The target is the HTH-type transcriptional regulator SinR: MDNNISIIGLNIKRIRQEKGISAYRLAKEANVGASTISQIESGKRQSLNTKTIEKIANVLGVATDELLSVEEDVEYIVTDVEQTMHLVLSSDELTLDDIEMSAEEKAQLKMAIEIALNSIRKQRKK

The starting design is a 91-residue minibinder: QFIIRVRKVSDEDFERIERLIERLKRSGLSRREKRRILKELLAEILGIDVDEIRGAIPEIYIFIGKNTRIAVLVQLKDGRIILILRRRPPN

A model of the two together, with the target as the first chain:
């Protein structure tokens, strides 16, 4: 189970939502792959190269340092279903039917969720 | 939705967490007792009641561009998440 959080992804999502920019529009205007934005925001991708960071920052109208910052005065909001499920499955006292889930049971559920999410993604592509 | 807030703590407090985690790994304590002991220290450092803590991830990687930092993730029963990071020392 991956125990990681992408600060860049959380910052990109927060700033683009504050400015009313969809992930699709951001990818298009920054001339980056549409999956790049979704992957970094969901936590599936943890890092971006410097040139990509600059392109995204330019479209968002912010300095690159703002995308790279971790600050105490910021609320990082996670609404993405994939990232939400990763956090839930990382929970130490997660239960099913009042029985604590084992690592094996969590891995089984994680795989099923990933399969379902990938099916949804395929349905969205043309 | 999850709301994540960051708490930057002193090197000393972060080292207290790291040392506790290492002691617990070597102990013969049950998983339940290890969780309780860890939660008590985290609550002390955060200045909250231990009963507010649902659970914790003692080592999580925070990716910031090309850099990686280590944090402790604390899950609260009300759904908030606190990331505990080392405060950077002054230059």
């Amino acid at each position: 189970m991956d125990n990681n959080i992408s600060i860049i992804g959380l910052n990109i999502k927060r700033i683009r939502q504050e400015k009313g920019i969809s992930a699709y529009r951001l990818a298009k205007e920054a001339n980056v792959g549409a999956s790049t934005i979704s992957q970094i925001e969901s936590g599936k991708r943890q890092s971006l190269n410097t040139k990509t960071i600059e392109k995204i920052a330019n479209v968002l109208g912010v300095a690159t340092d703002e995308l790279l910052s971790v600050e105490e005065d910021v609320e990082y909001i996670v609404t993405d279903v994939e990232q939400t499920m990763h956090l839930v499955l990382s929970s130490d006292e997660l239960t099913l039917d009042d029985i604590e889930m084992s690592a094996e049971e969590k891995a089984q559920l994680k795989m099923a969720i990933e399969i379902a999410l990938n099916s949804i993604r395929k349905q969205r592509k043309k | 939705q999850f709301i994540i807030r960051v708490r930057k703590v002193s090197d000393e407090d972060f080292e207290r967490i790291e040392r506790l985690i290492e002691r617990l790994k070597r102990s013969g304590l049950s998983r339940r007792e290890k969780r309780r002991i860890l939660k008590e220290l985290l609550a002390e450092i955060l200045g909250i009641d231990v009963d507010e803590i649902r659970g914790a991830i003692p080592e999580i990687y925070i990716f910031i561009g090309k850099n990686t930092r280590i944090a402790v993730l604390v899950q609260l029963k009300d759904g908030r998440i606190i990331l505990i990071l080392r405060r950077r020392p002054p230059n």

The site has three parts. The binder's first strand pairs with the target strand Y76 to V78 and runs past target V70 and E72. Its third strand lies along the target loop that holds N3 to I7. Its second helix faces the target's acidic D92, E93 and E100. Every structure and outcome here is computed by prediction, and none is measured.

## Positions 8 and 59

What follows from K to D at position 8 and E to H at position 59? Binder K8 hydrogen-bonds with target V70 and E72, while binder E59 only grazes target N3.

The mutant ranks far lower, and the prediction cannot place it reliably. Aspartate may repel target E72, though the two substitutions are not tested separately.

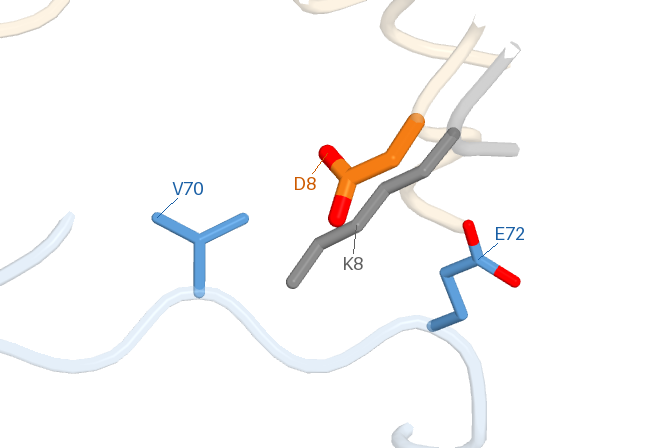
K to D at binder position 8 beside target V70 and E72, with the old side chain gray, the new one orange and target residues blue. These views use one predicted model apiece and draw its polar contacts as dashes; a bond that most other predictions lack is treated as absent in the text.

## Positions 8 and 61

How about K to M at position 8, with Y to F at position 61? Binder K8 engages target V70 and E72, and binder Y61 makes backbone hydrogen bonds with target N3 and I5.

The ranking hardly moves. M8 rests against both of lysine's partners, and F61 keeps the backbone bonds. Neither the lysine's charge nor the tyrosine's hydroxyl seems essential.

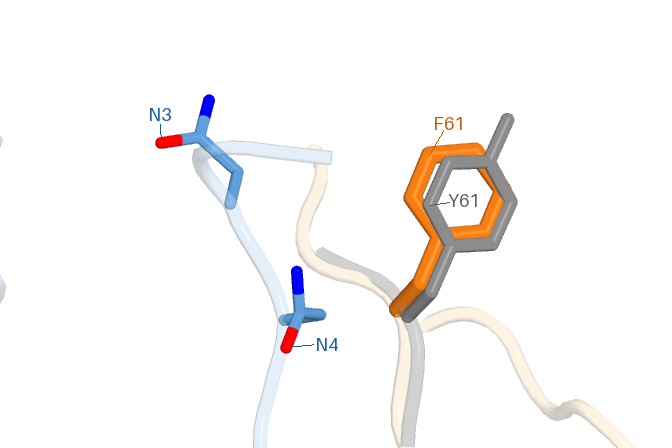
Y to F at binder position 61, near target N3 and N4.

## Position 2

What does F to L at position 2 do? Binder F2 pairs its backbone with target V78 and sets its ring against target T84, L87 and V88.

This mutant ranks higher and becomes the running best. L2 keeps the pairing and still meets target T84 and L87, but no longer V88. A smaller aliphatic side chain may fit more comfortably against this helix.

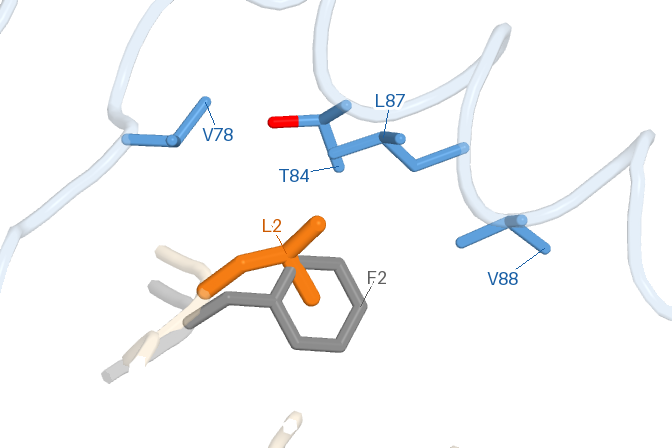
F to L at binder position 2, among target V78, T84, L87 and V88.

## Positions 62 and 83

What happens with I to Y at position 62 and L to F at position 83? Binder I62 lies against target I5 and I7, and binder L83 against target I5.

The design ranks far lower. Both rings reach the same partners, but binder I64 loses target V70 and binder K8 loses a hydrogen bond to target E72. The added bulk probably crowds this hydrophobic patch.

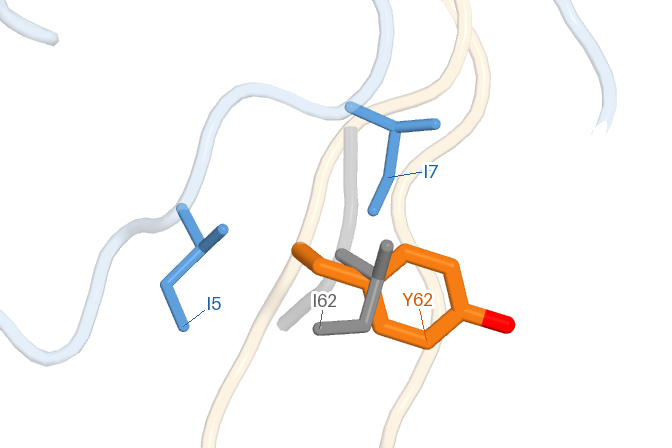
I to Y at binder position 62, with target I5 and I7.

## Position 61

How does Y to P at position 61 fare? Binder Y61 bonds through its backbone to target N3 and I5.

It ranks about level with the running best. Proline has no backbone NH to donate, and only faint contact with those residues remains. Pairing at this end of the strand appears dispensable.

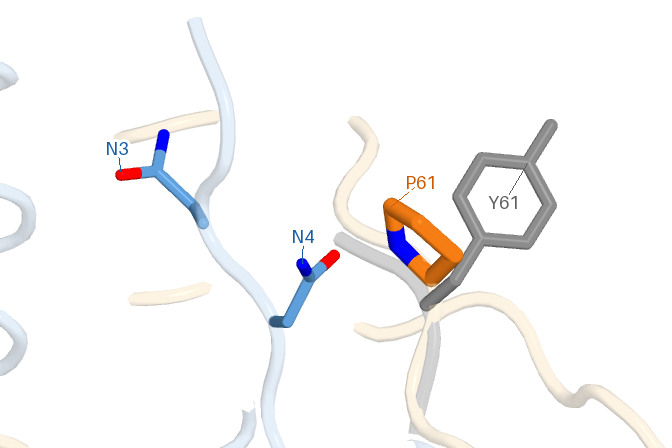
Y to P at binder position 61, near target N3 and N4.

## Positions 57 and 60

What comes of I to M at position 57 and I to A at position 60? Binder I57 touches target S90, and binder I60 touches target N3 and I5.

The rank is essentially unchanged. A60 has little reach, while M57 extends to target N3 as well as S90, perhaps making up for it.

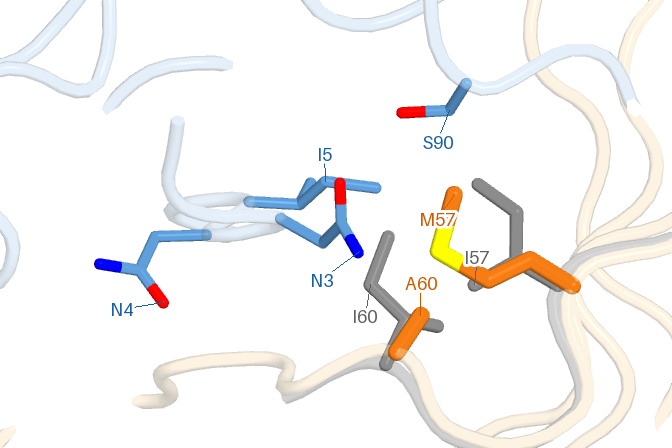
I to M at binder position 57 and I to A at 60, with target N3, N4, I5 and S90.

## Positions 54 and 63

What about R to Q at position 54 and F to Q at position 63? Binder R54 skims target S91 and E93. Binder F63 leans on target N4 and Q46 and pairs its backbone with target I5 and I7.

The mutant ranks much as before. Q54 gains a hydrogen bond to the backbone of target E93, while Q63 keeps the pairing and target Q46 but loses N4. Gains and losses may offset each other.

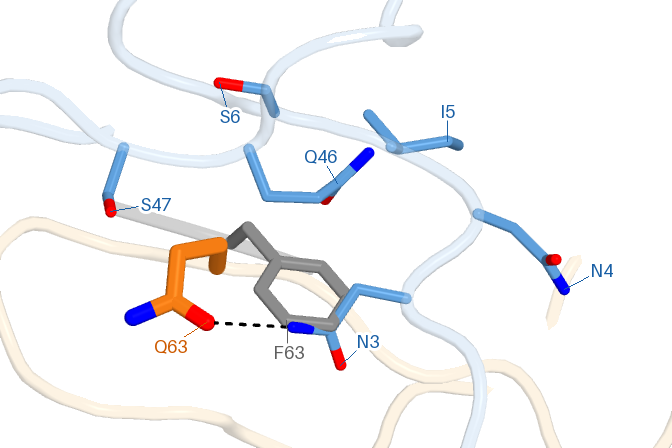
F to Q at binder position 63, with target N3 to S6, Q46 and S47.

## Position 63

And F to Y at position 63 alone? Binder F63 sits against target N4 and Q46, its backbone paired with target I5 and I7.

It ranks neither higher nor lower. Y63 retains these contacts, and its polar surroundings probably accommodate the hydroxyl.

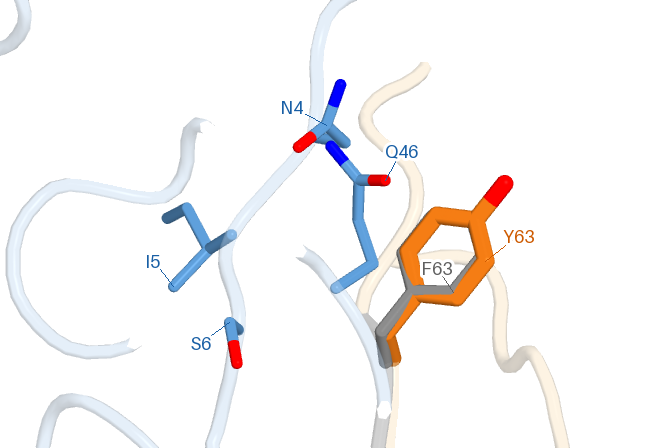
F to Y at binder position 63, with target N4, I5, S6 and Q46.

## Positions 39 and 75

What results from K to R at position 39 and Q to I at position 75? Binder K39 forms a salt bridge with target E93, and binder Q75 hydrogen-bonds to target S91 and the backbone of target L87.

The pair ranks higher, and both join L2 in the running best. R39 bridges target D92 and E93, whereas I75 only brushes target S91. Binder A56 now pairs its backbone with target D92, and binder I57 reaches target L87. Arginine's broad charged group plausibly suits neighboring carboxylates, but its effect is not isolated.

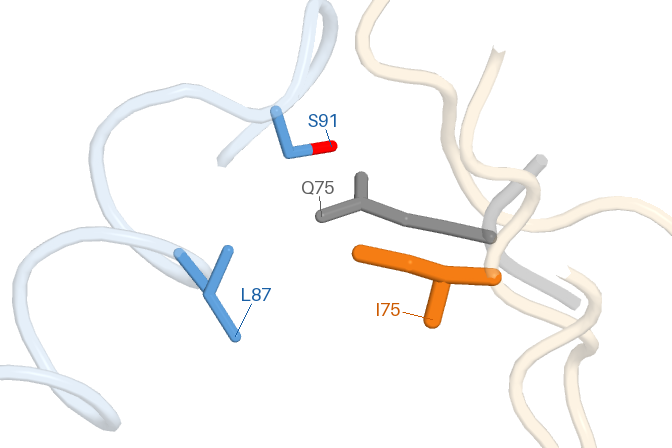
Q to I at binder position 75, with target L87 and S91.

## Positions 8 and 39

How do K to V at position 8 and R to H at position 39 compare? Binder K8 contacts target V70 and E72, and binder R39 bridges target D92 and E93.

The ranking holds steady. V8 keeps its backbone bond to target E72, and H39 hydrogen-bonds to target D92. Holding D92 may matter more than doing so with a full charge.

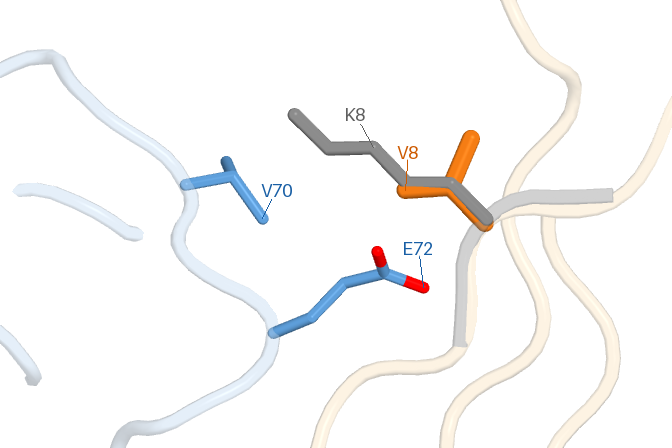
K to V at binder position 8, with target V70 and E72.

## Position 1

What is the effect of Q to V at position 1? Binder Q1 makes only glancing contact with target I77, V78 and T79.

The mutant ranks about the same. V1 settles against target T79, but this terminal residue probably contributes little.

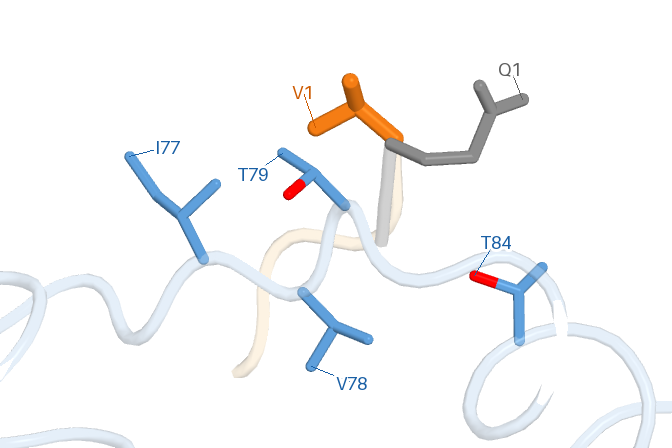
Q to V at binder position 1, with target I77, V78, T79 and T84.

## Positions 61 and 75

What follows from Y to E at position 61 and I to Q at position 75? Binder Y61 pairs with target N3 and I5 and touches target N4, while binder I75 is only lightly against target S91.

This design ranks higher, so the running best now carries L2, R39 and E61, with the original Q75 restored. Q75 again hydrogen-bonds to target S91, and binder R31 regains a salt bridge to target E100. E61 makes little contact. A polar partner likely suits the serine, though either substitution could account for the rise.

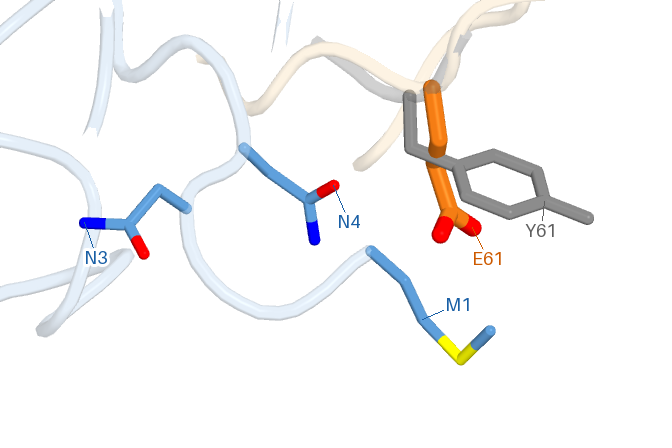
Y to E at binder position 61, near target M1, N3 and N4.

## Positions 55 and 63

What happens with G to I at position 55 and F to N at position 63? Binder G55 lies just beside target S91 and D92. Binder F63 meets target N4 and Q46 and pairs with target I5 and I7.

The result ranks far lower. N63 keeps the pairing and hydrogen-bonds to target Q46. I55 presses on target S91, and target D92 loses its salt bridge with binder R39 and its backbone pairing with binder A56. Since the similar Q63 is tolerated, bulk at 55 is the likelier cause.

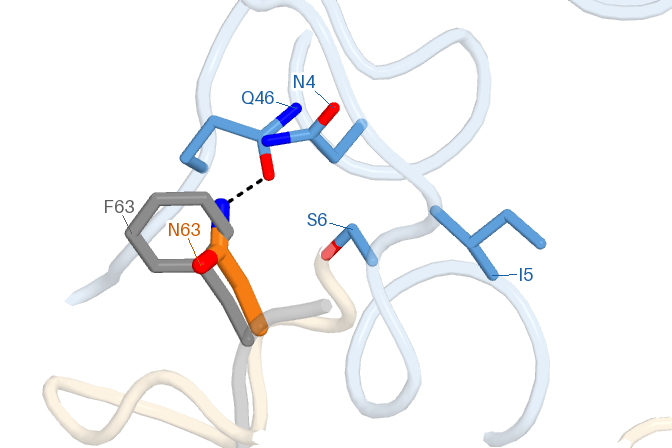
F to N at binder position 63, with target N4, I5, S6 and Q46.

## Positions 39 and 63

How about R to K at position 39 and F to V at position 63? Binder R39 bridges target D92 and E93, and binder F63 has its ring against target N4 and Q46.

The mutant ranks lower. V63 keeps its backbone pairing and target Q46 but loses N4. K39 reaches only target E93, and binder A56 lets go of target D92. This again suggests that D92 matters, although V63 may share the cost.

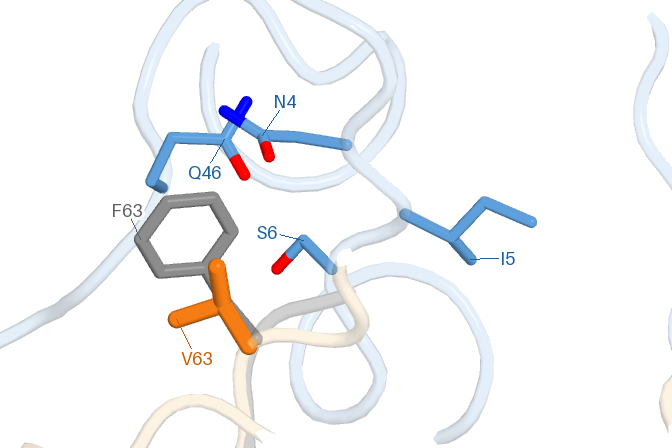
F to V at binder position 63, with target N4, I5, S6 and Q46.

## Position 83

What does L to D at position 83 do? In the running best, binder L83 has no consistent contact with the target.

The design ranks far lower. D83 makes no lasting contact either, so the contacts do not explain the drop. A charge here may disturb the binder's own hydrophobic packing near target I5.

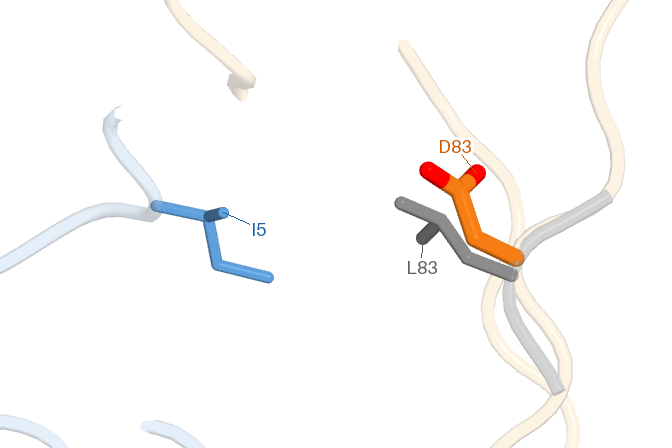
L to D at binder position 83, near target I5.

## Positions 39 and 75 revisited

What comes of R to K at position 39 and Q to P at position 75? Binder R39 bridges target D92 and E93, and binder Q75 hydrogen-bonds to target S91.

This mutant ranks far lower. The binder shifts on the target, neither new residue holds a contact, and binder R31 and R35 lose salt bridges. Proline may distort the fourth strand, adding to any cost of the lysine.

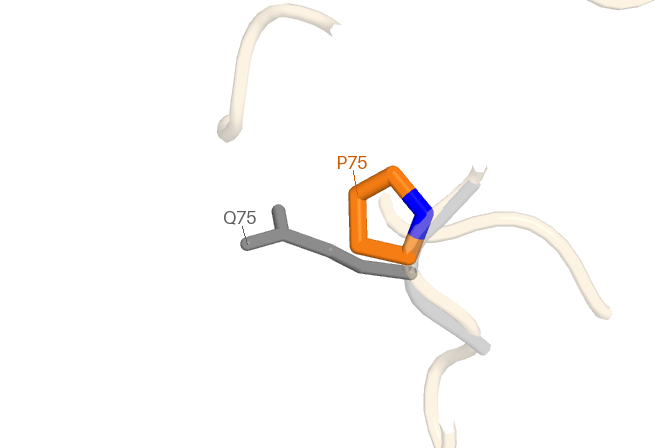
Q to P at binder position 75, with the old binder laid onto the new pose and no target residue near enough to draw.

## Positions 5 and 57

What about R to L at position 5 and I to T at position 57? Binder R5 forms a salt bridge with target E75, and binder I57 rests against target L87 and S90.

The rank stays about where it is. L5 still touches target E75, and T57 hydrogen-bonds to target S90. The salt bridge seems expendable, and polar contact may stand in for packing at 57.

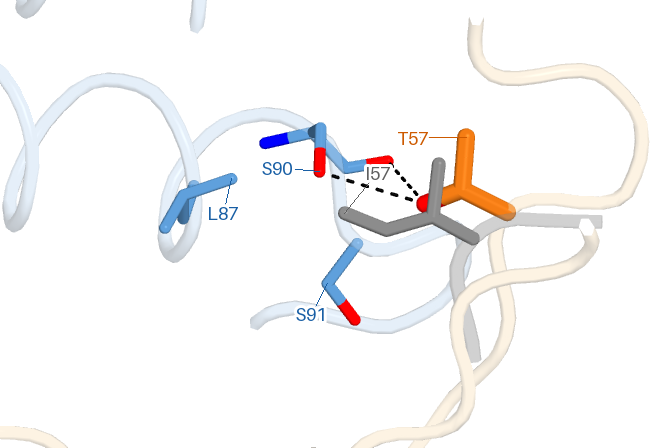
I to T at binder position 57, with target L87, S90 and S91.

## The design and its target

The overall best carries F to L at position 2, K to R at position 39 and Y to E at position 61. It ranks far higher than the start, with a confidently predicted interface.

Its sequence is: QLIIRVRKVSDEDFERIERLIERLKRSGLSRREKRRILRELLAEILGIDVDEIRGAIPEIEIFIGKNTRIAVLVQLKDGRIILILRRRPPN

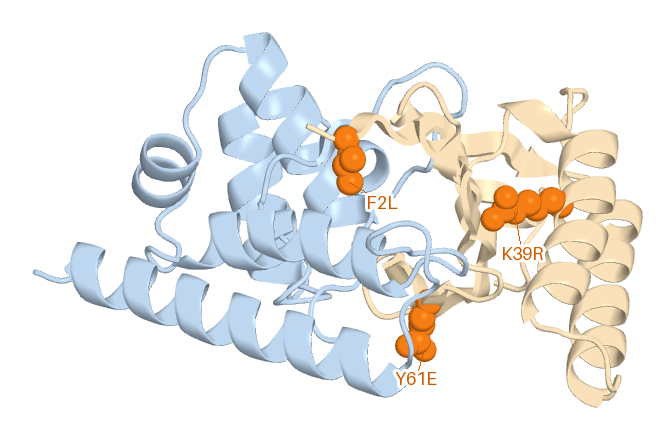
The final complex, with the target pale blue, the binder pale orange and side chains that differ from the start as orange spheres.

The predictions favor a binder that pairs backbones with the target: binder positions 2 and 4 with target V78 and Y76, position 63 with target I5 and I7, and position 56 with target D92. Leucine does better than phenylalanine at binder position 2, and aliphatic residues at 62, 64 and 85 cover target I5, I7 and V70. Arginines at binder positions 31, 35 and 39 meet the target's acidic D92, E93 and E100. Glutamine at 75 suits target S91, with glutamate at 61 in the top design. Binder positions 1, 5, 57, 60 and 61 tolerate variety, and 63 accepts tyrosine or glutamine.

The predictions clearly disfavor aspartate at binder position 83. Judging from paired substitutions, they also argue against aspartate at 8, aromatic rings at 62 and 83 together, bulk at 55, proline at 75, and changes that release target D92.